# Shaping a minibinder for a MOSC domain protein

A tryptophan on a strand stands out in a binding site otherwise built from helices and loops, where charged side chains mix with hydrophobic ones. The target is a MOSC domain-containing protein from Bacillaceae, and the binder has 64 residues. All structures and binding changes here are computed predictions, not laboratory measurements.

Target sequence: MGKVVALSIGKEKSFTWKERNIQSAIGKEKVNEAILTFDGFVGDGVANTAFHGGKERAVCYYPYEHYKKWEEEFKATINPPAFGENICGTEFTEHNTYIGDIFSLGDAVVQVTQGRVPCSTISKYNQIDTFLSRIVETCYTGYFLKVLEEGVVSERSTFQLLDRPQDKVSVWDATKVMLLDRKNKDAMLSILQIEQLAEDWKNRYKKALEKIN

Starting binder: MDEEDEEELNDMLDILLFMADQKGFSDESKKKVKEYAYENPEDFLDLIYSMDPEEIIKFFKKIV

Here is the predicted structure of the unmutated complex.
């Protein structure tokens, strides 16, 4: 049974990296509970709603299991939220979570839509210069969910699988193709069959397929 | 170039510029990579779709 380890929300803030000011919503703050609407958590950053994938990126999830790995690798203390995630949770990593998976999240119901294309802000915020490269190499990126039923989510909520419409393409599989294997025609054709896949990612795979010919 | 192509270009350019920094590209060289991408967006997208990030970095080492 998956557990919420940290629930975080926040708007864009400034932080300093190598004497530069960076504006980002990555530095979210932990909260005890929040209302999850179809547009995302009340009080969360506007940047999450600016693109075609707005509702399909309503919730950003990052697996708690990766925190220990990163701390050991970088010999650093890394506390949630370190990846701009709303939900740091247990049990459901990119490897064992599939595109289209439906979860209860507290009183809400959510559905996995895509992996995540990571941003260099992760390295800058955490002051770990190689972080982004290692995240890309491992595809330990976290993932996004859309909201199927609104509700209250708390830091003590559970994250439980309710339904799995397909079990052929994990979040990790889709993300690896997106980031590291952009010439894999067969994989992209298979991923594109998933109705629940985010429209932005569908379009990216389609454009990549067009370029292979 | 539509908004979806621009978002993908920006996502991948961000990753590439950060990797270039780690490979010792100067601020000036990173600026040239950025200029190439925005001055030649269709060619840059073709690179993104045909090469892995490490291959693209090797390509840019030759031209900056």
């Amino acid at each position: 049974m998956g557990k919420v380890v940290a629930l975080s929300i926040g708007k864009e803030k400034s932080f300093t990296w190598k004497e530069r000011n960076i504006q980002s919503a990555i530095g979210k703050e932990k909260v005890n509970e929040a209302i999850l609407t179809f547009d995302g958590f009340v009080g969360d950053g506007v940047a999450n709603t600016a693109f075609h994938g707005g509702k399909e990126r309503a919730v950003c999830y990052y697996p708690y299991e990766h925190y220990k790995k990163w701390e050991e690798e970088f010999k650093a203390t890394i506390n949630p939220p370190a990846f701009g995630e709303n939900i740091c949770g247990t049990e459901f990593t990119e490897h064992n979570t599939y595109i289209g998976d439906i979860f209860s999240l507290g009183d809400a119901v959510v559905q996995v839509t895509q992996g995540r294309v990571p941003c260099s802000t992760i390295s800058k915020y955490n002051q770990i210069d190689t972080f982004l490269s290692r995240i890309v190499e491992t595809c330990y990126t976290g993932y996004f969910l859309k909201v199927l039923e609104e509700g209250v989510v708390s830091e003590r909520s559970t994250f439980q699988l309710l339904d799995r419409p397909q079990d052929k393409v994990s979040v990790w599989d889709a993300t690896k193709v997106m980031l590291l294997d952009r010439k894999n025609k067969d994989a992209m054709l298979s991923i594109l069959q998933i109705e629940q896949l985010a429209e932005d990612w569908k379009n990216r795979y389609k454009k990549a397929l067009e370029k292979i010919n | 170039m539509d908004e979806e192509d621009e978002e993908e270009l920006n996502d991948m350019l961000d990753i590439l510029l950060f990797m270039a920094d780690q490979k010792g590209f100067s601020d000036e060289s990173k600026k040239k990579v950025k200029e190439y991408a925005y001055e030649n967006p269709e060619d840059f997208l073709d690179l993104i779709y045909s090469m892995d990030p490490e291959e693209i970095i090797k390509f840019f080492k030759k031209i900056v």

Each candidate makes swaps in the working design, the best binder so far.

## E7K and D14S

Would E7K with D14S give a better binder? In the binder's first helix, Glu7 pairs with target Arg57 and lies against Phe51, while binder Asp14 hydrogen-bonds to target Ser120.

No, it is predicted to be worse and is dropped. No reliable pose emerges, though lysine could plausibly repel target Arg57.

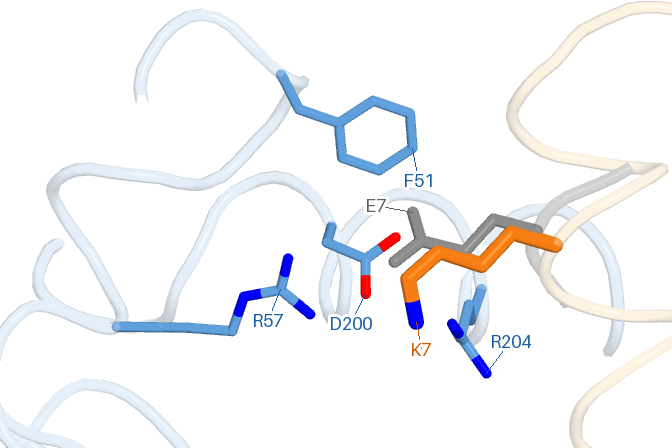
E7K, with the old side chain gray, the new one orange, and target Phe51, Arg57, Asp200 and Arg204 blue. Throughout, dashed lines are the polar contacts of just the one model drawn; a bond that most other predictions lack is treated as absent in the text.

## E3N and F18Y

How does the binder fare with E3N and F18Y? In its first helix, Glu3 has no steady contact, while Phe18 nestles among target Trp17, Ser120, Ser123, Lys124, Asp129 and Leu132.

Predicted binding is about the same, so the working design stays. Tyrosine hydrogen-bonds to target Ser123 and the Asp129 backbone, perhaps offsetting lost packing on Trp17 and Lys124.

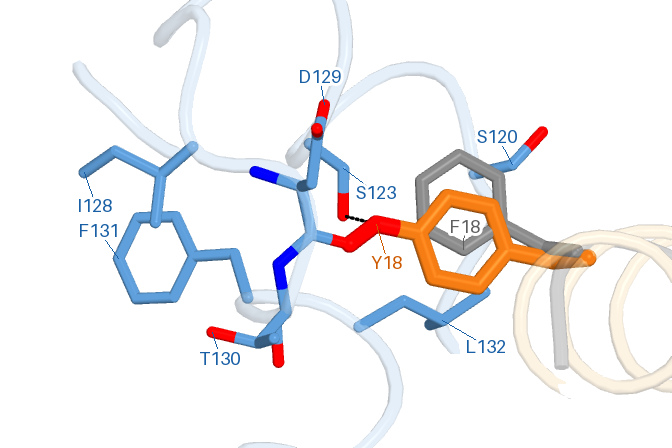
F18Y beside target Ser120, Ser123, Asp129 and Leu132.

## F18Y and Y49R

Would pairing F18Y with Y49R compromise the hold? Binder Phe18 sits as before, and the binder's loop residue Tyr49 rests on target Arg182, Lys207, Ala208 and Lys211.

Unlikely; the predicted hold tightens greatly, and both swaps are kept. Tyrosine at 18 makes the same hydrogen bonds, and binder Arg49 lies against target Lys207, Ala208 and Lys211. The previous candidate points toward Y49R as the difference, but contacts between like charges do not explain the gain.

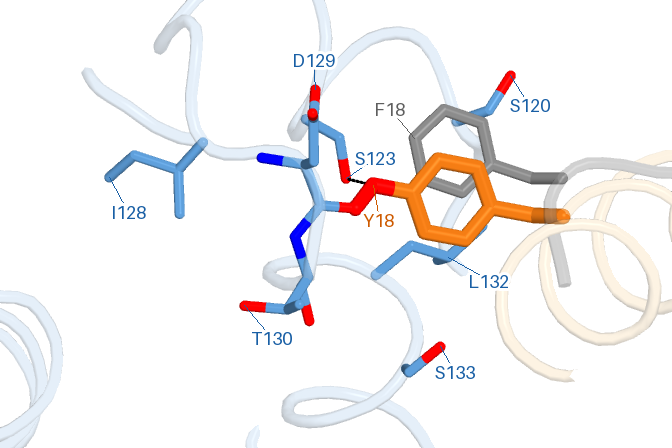
F18Y near target Ser123, Asp129, Leu132 and Ser133.

## M12F and F59Y

Would M12F with F59Y improve the binder? Neither its Met12, in the first helix, nor its Phe59, in the fourth, steadily touches the target.

Yes, better binding is predicted, and both carry forward. Binder Phe12 reaches target Met178 and Leu179, while binder Tyr59 makes no steady contact. Covering that hydrophobic patch is the likely benefit, though neither swap is tested alone.

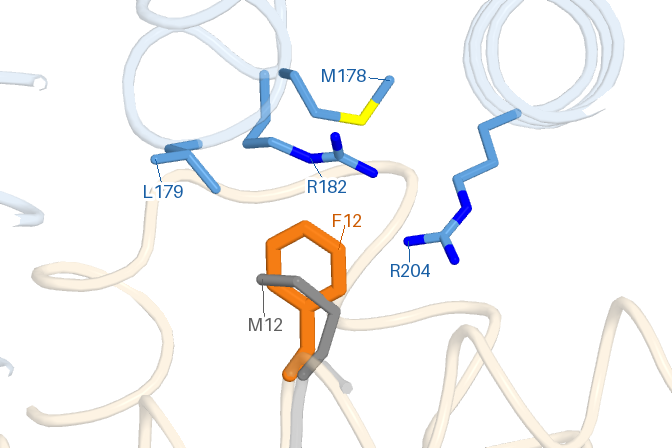
M12F with target Met178, Leu179, Arg182 and Arg204.

## Y18K and E55M

How does a candidate with Y18K and E55M compare? Binder Tyr18 sits against target Ser120, Ser123, Asp129 and Leu132; Glu55, in the binder's fourth helix, pairs with target Lys183.

It is predicted to bind far more weakly and is discarded. There is no dependable pose, but losing either the ring or the salt bridge could be responsible.

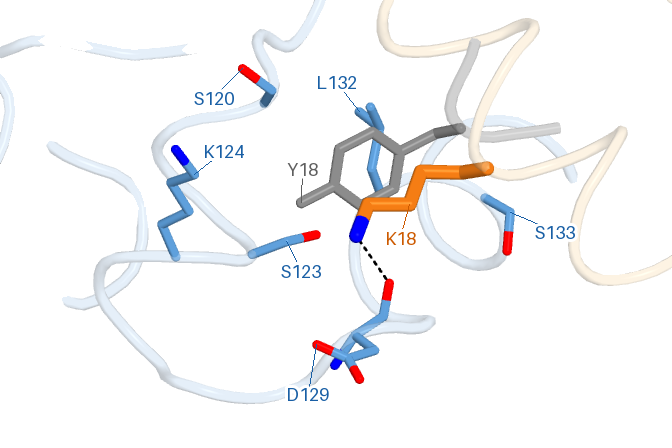
Y18K among target Ser123, Lys124, Asp129 and Leu132.

## E7Y and E55V

Would E7Y with E55V loosen the hold? These binder glutamates form salt bridges with target Arg57 and Lys183, respectively.

Yes, severely in the prediction, so neither stays. The tyrosine only grazes target Phe51 and Arg204, the valine finds no steady partner, and binder Pro53 leaves target Leu180. Lost charge pairing probably contributes.

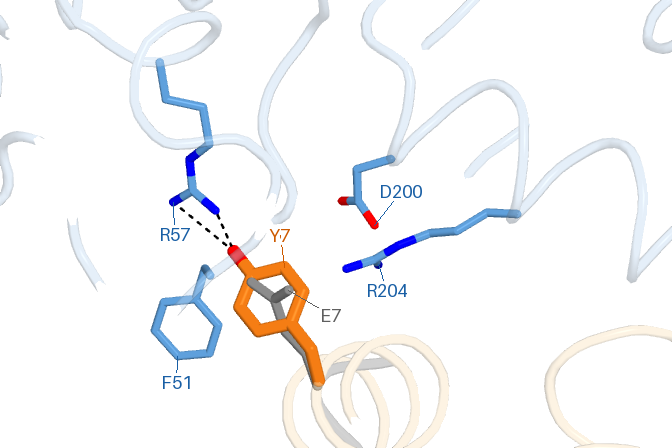
E7Y near target Phe51, Arg57 and Arg204.

## E7N, E8Y, F12D and S50F

Would E7N, E8Y, F12D and S50F make a better binder? Binder Glu7 and Glu8 pair with target Arg57 and Arg182, binder Phe12 covers target Met178 and Leu179, and the binder's loop residue Ser50 brushes target Lys183 and Lys211.

No, a far worse one is predicted, and it is rejected. In a shifted pose, binder Tyr8 hydrogen-bonds to target Asp200, binder Asp12 pairs with target Arg182, and binder Phe50 meets target Lys183, while the asparagine has no steady contact. These gains apparently cannot replace the original salt bridges and hydrophobic cover.

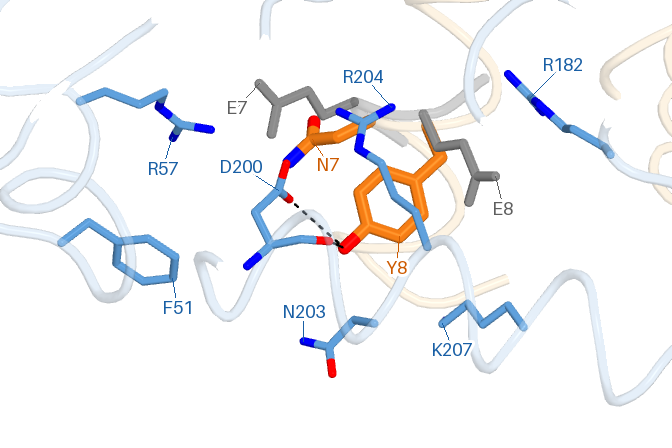
E8Y and E7N with target Arg57, Arg182, Asp200 and Arg204.

## E4D and P53A

What do E4D and P53A do to binding? Binder Glu4 hydrogen-bonds to target Asn203, and Pro53, in the binder's fourth helix, rests on target Leu180.

Predicted binding weakens, and both are dropped. Neither contact survives, and the shorter acid lies near target Asp200, which may repel it.

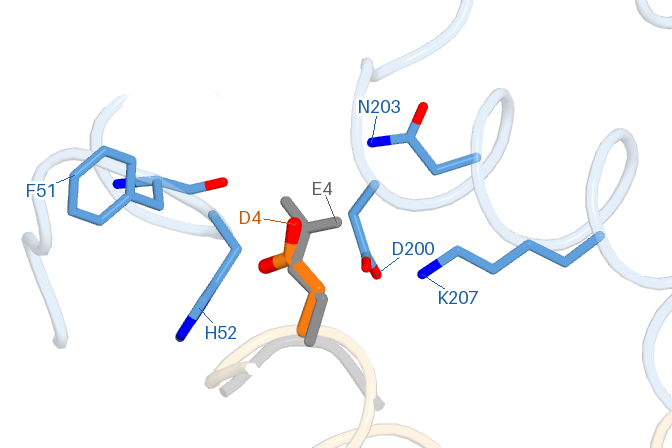
E4D beside target His52, Asp200 and Asn203.

## Y18N, Q22R, I48S and D52E

Would Y18N, Q22R, I48S and D52E compromise the hold? Binder Tyr18 fills its niche by target Leu132, and binder Gln22 skims target Thr130 and Ser133. The binder's loop residues Ile48 and Asp52 hydrogen-bond with target Arg182.

Yes, a large loss is predicted, and none is kept. No trustworthy pose forms; removing the aromatic ring is one possible cause among several.

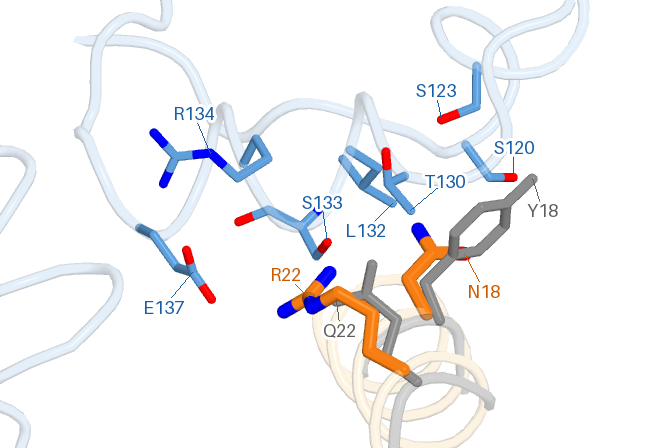
Y18N and Q22R laid onto the earlier pose, near target Ser123, Thr130, Leu132 and Ser133.

## E7L and E8D

Would E7L with E8D beat the working design? Binder Glu7 pairs with target Arg57, while binder Glu8 pairs with target Arg182 and leans on Arg204.

No, predicted binding is far worse, with no reliable pose, and both are discarded. Leucine removes a charge and aspartate shortens the reach of another, so both salt bridges may suffer.

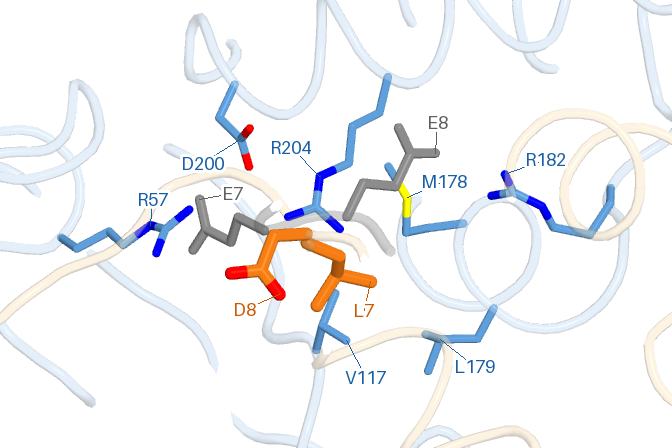
E7L and E8D laid onto the earlier pose, near target Arg57, Arg182 and Arg204.

## E4D and I48S

How does E4D fare alongside I48S? Binder Glu4 hydrogen-bonds to target Asn203, and the backbone of binder Ile48 to target Arg182.

The candidate is predicted to bind more weakly and is set aside. Serine keeps the backbone bond, but aspartate only brushes target His52, Asn203 and Lys207, and binder Arg49, Asp52 and Pro53 each lose a contact. Both E4D candidates lose the bond to target Asn203, suggesting that length matters here.

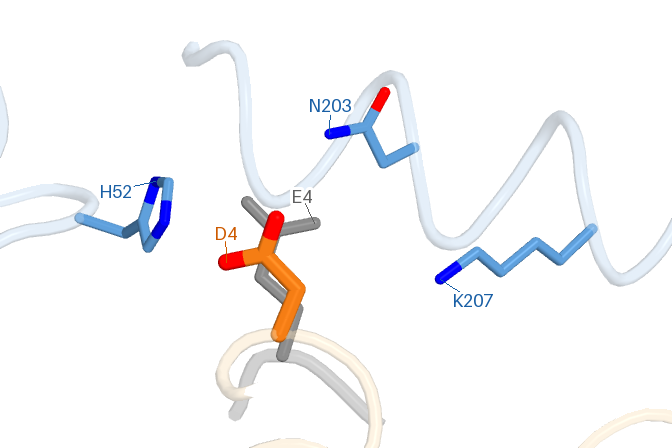
E4D with target His52, Asn203 and Lys207.

## I15V and E55I

Would I15V with E55I weaken the grip? Ile15, in the binder's first helix, lies against target Val136, and binder Glu55 pairs with target Lys183.

Yes, the modelled grip is far weaker, so neither stays. The smaller valine scarcely reaches target Val117, Pro118, Leu132 and Val136, and binder Ile55 has no steady contact. Looser packing and the missing salt bridge could both contribute.

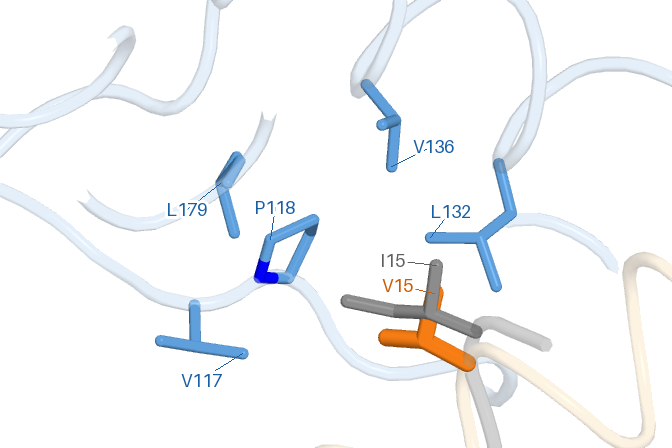
I15V among target Val117, Pro118, Leu132 and Val136.

## M51S and D52V

Would M51S with D52V yield a better binder? In the binder's loop, Met51 grazes target Arg182, while binder Asp52 hydrogen-bonds to that arginine's backbone, close to target Asp181.

No, it is predicted to be worse and is dropped. Serine still only grazes the arginine, and valine settles on target Leu180. That packing may not repay the lost hydrogen bond, even with a like-charge pairing removed.

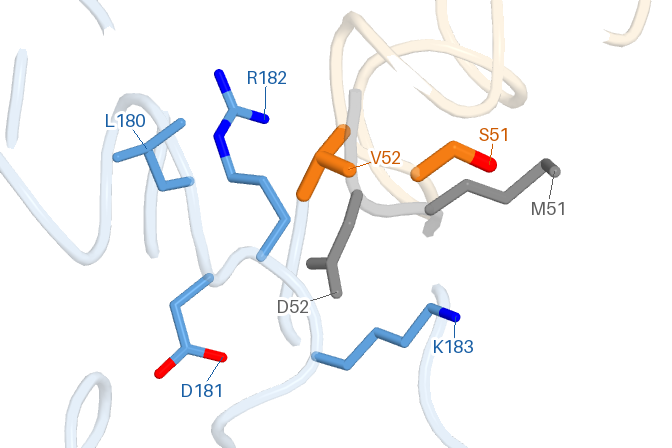
D52V and M51S beside target Leu180, Asp181, Arg182 and Lys183.

## E7D, E8N, D14V and P53F

How does binding respond to E7D, E8N, D14V and P53F? The original binder residues engage target Arg57, Arg182, Ser120 and Leu180, respectively.

It is predicted to be far weaker, and the working design stands. No dependable pose shows why, though altering several paired acids along one helix is a plausible cause.

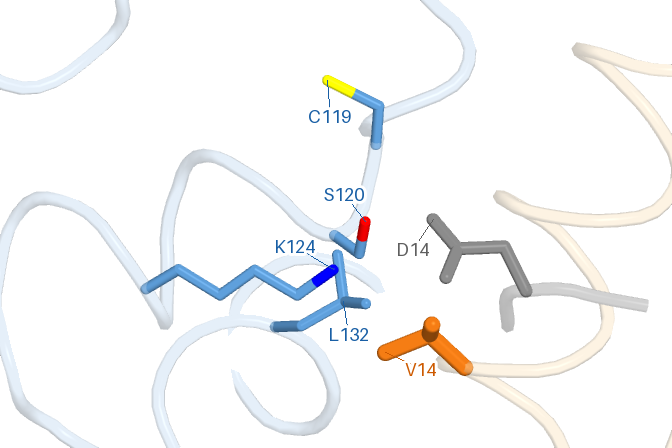
D14V near target Cys119, Ser120, Lys124 and Leu132.

## E7V, D14E, Y18E and P53D

Would E7V, D14E, Y18E and P53D compromise the hold? In that order, the old binder residues meet target Arg57, Ser120, the niche by Leu132, and Leu180.

Yes, the predicted loss is large, and all are rejected. Binder Glu14 still bonds to target Ser120, but valine forfeits the salt bridge and binder Glu18 retains only target Leu132. Target Arg182 pairs with binder Asp53 instead of Glu8, an exchange that apparently cannot cover the other losses.

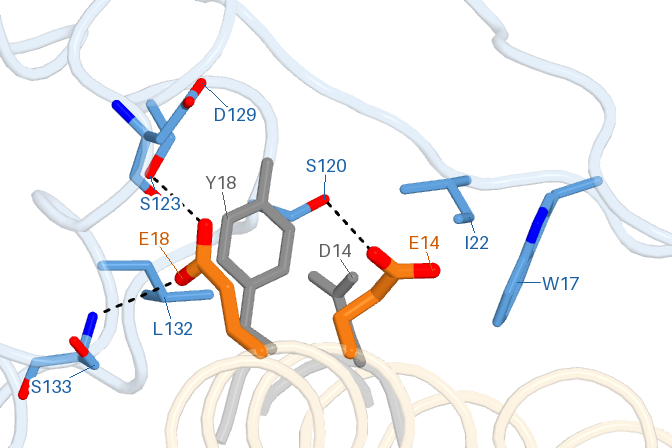
Y18E and D14E with target Trp17, Ser120, Ser123 and Leu132.

## D5V, D11E, R49V and M51I

Would D5V, D11E, R49V and M51I give a better binder? Binder Asp5 and Asp11 pair with target Lys207 and Arg204, respectively. Binder Arg49 lies on target Lys207, Ala208 and Lys211, and binder Met51 grazes target Arg182.

Yes, a better binder is predicted, and all four are kept. The pose shifts, and binder Glu11 bridges target Arg57 and Arg204, while binder Val5 only brushes target Lys207. Binder Val49 bonds backbone to backbone with target Asp181 and Arg182. Binder Ile51 does likewise with target Leu179, also packing against it and Val136. The longer acid and closely fitted loop may both help, but no swap is isolated.

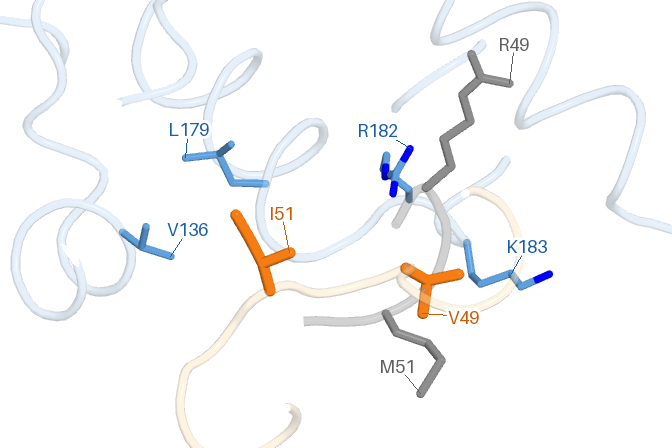
R49V and M51I, with the earlier binder laid onto the candidate's pose, beside target Val136, Leu179, Arg182 and Lys183.

## N10M and I51N

How does a candidate with N10M and I51N bind? Asn10, in the binder's first helix, has no steady contact, while binder Ile51 sits on target Val136 and Leu179.

Far more weakly, by prediction, so it is discarded. Methionine finds no partner either, and binder Asn51 loses the packing and backbone bond, merely skimming target Arg182 and Lys183. Binder Phe12, Ile15 and Met19 also lose contacts, suggesting that a polar residue at 51 unsettles a shared hydrophobic cluster.

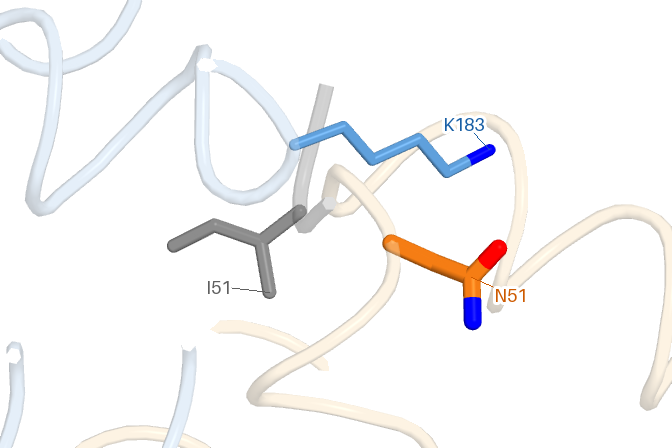
I51N, with the earlier binder laid onto the candidate's pose, near target Lys183.

## The resulting design

The best design carries D5V, D11E, M12F, F18Y, Y49V, M51I and F59Y, and is predicted to bind far better than the start, with a confidently modelled interface.

Final binder: MDEEVEEELNEFLDILLYMADQKGFSDESKKKVKEYAYENPEDFLDLIVSIDPEEIIKYFKKIV

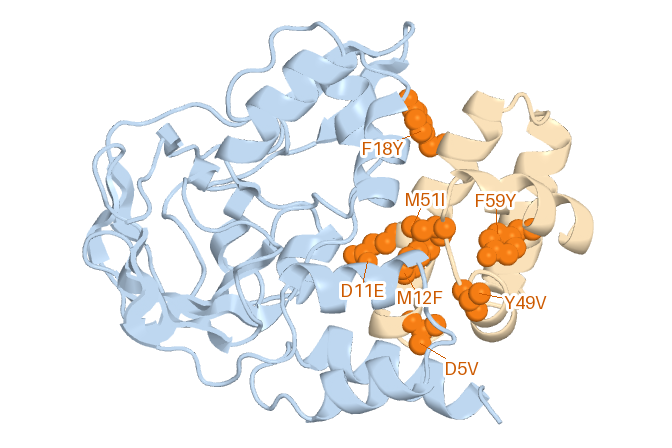
The whole complex, with the target pale blue, the binder pale orange, and side chains that differ from the start as orange spheres.

## What does this target want from a binder?

The predictions favor an acidic face on the binder's first helix: glutamates at 7, 8 and 11 for target Arg57, Arg182 and Arg204, glutamate at 4 for target Asn203, and aspartate at 14 for target Ser120. Beside these, they favor phenylalanine at 12 over target Met178 and Leu179, isoleucine at 15, and an aromatic ring at 18 by target Ser123 and Leu132.

In the binder's loop, they favor valine at 49 and isoleucine at 51, whose backbones pair with the target stretch from Leu179 to Arg182.

Because swaps come in groups, individual blame is uncertain. Still, the predictions disfavor candidates that shorten or neutralize binder Glu7 or Glu8, remove the ring at 18, put polar residues at 12 or 51, or, in the earlier pose, replace binder Glu55 with a hydrophobic side chain.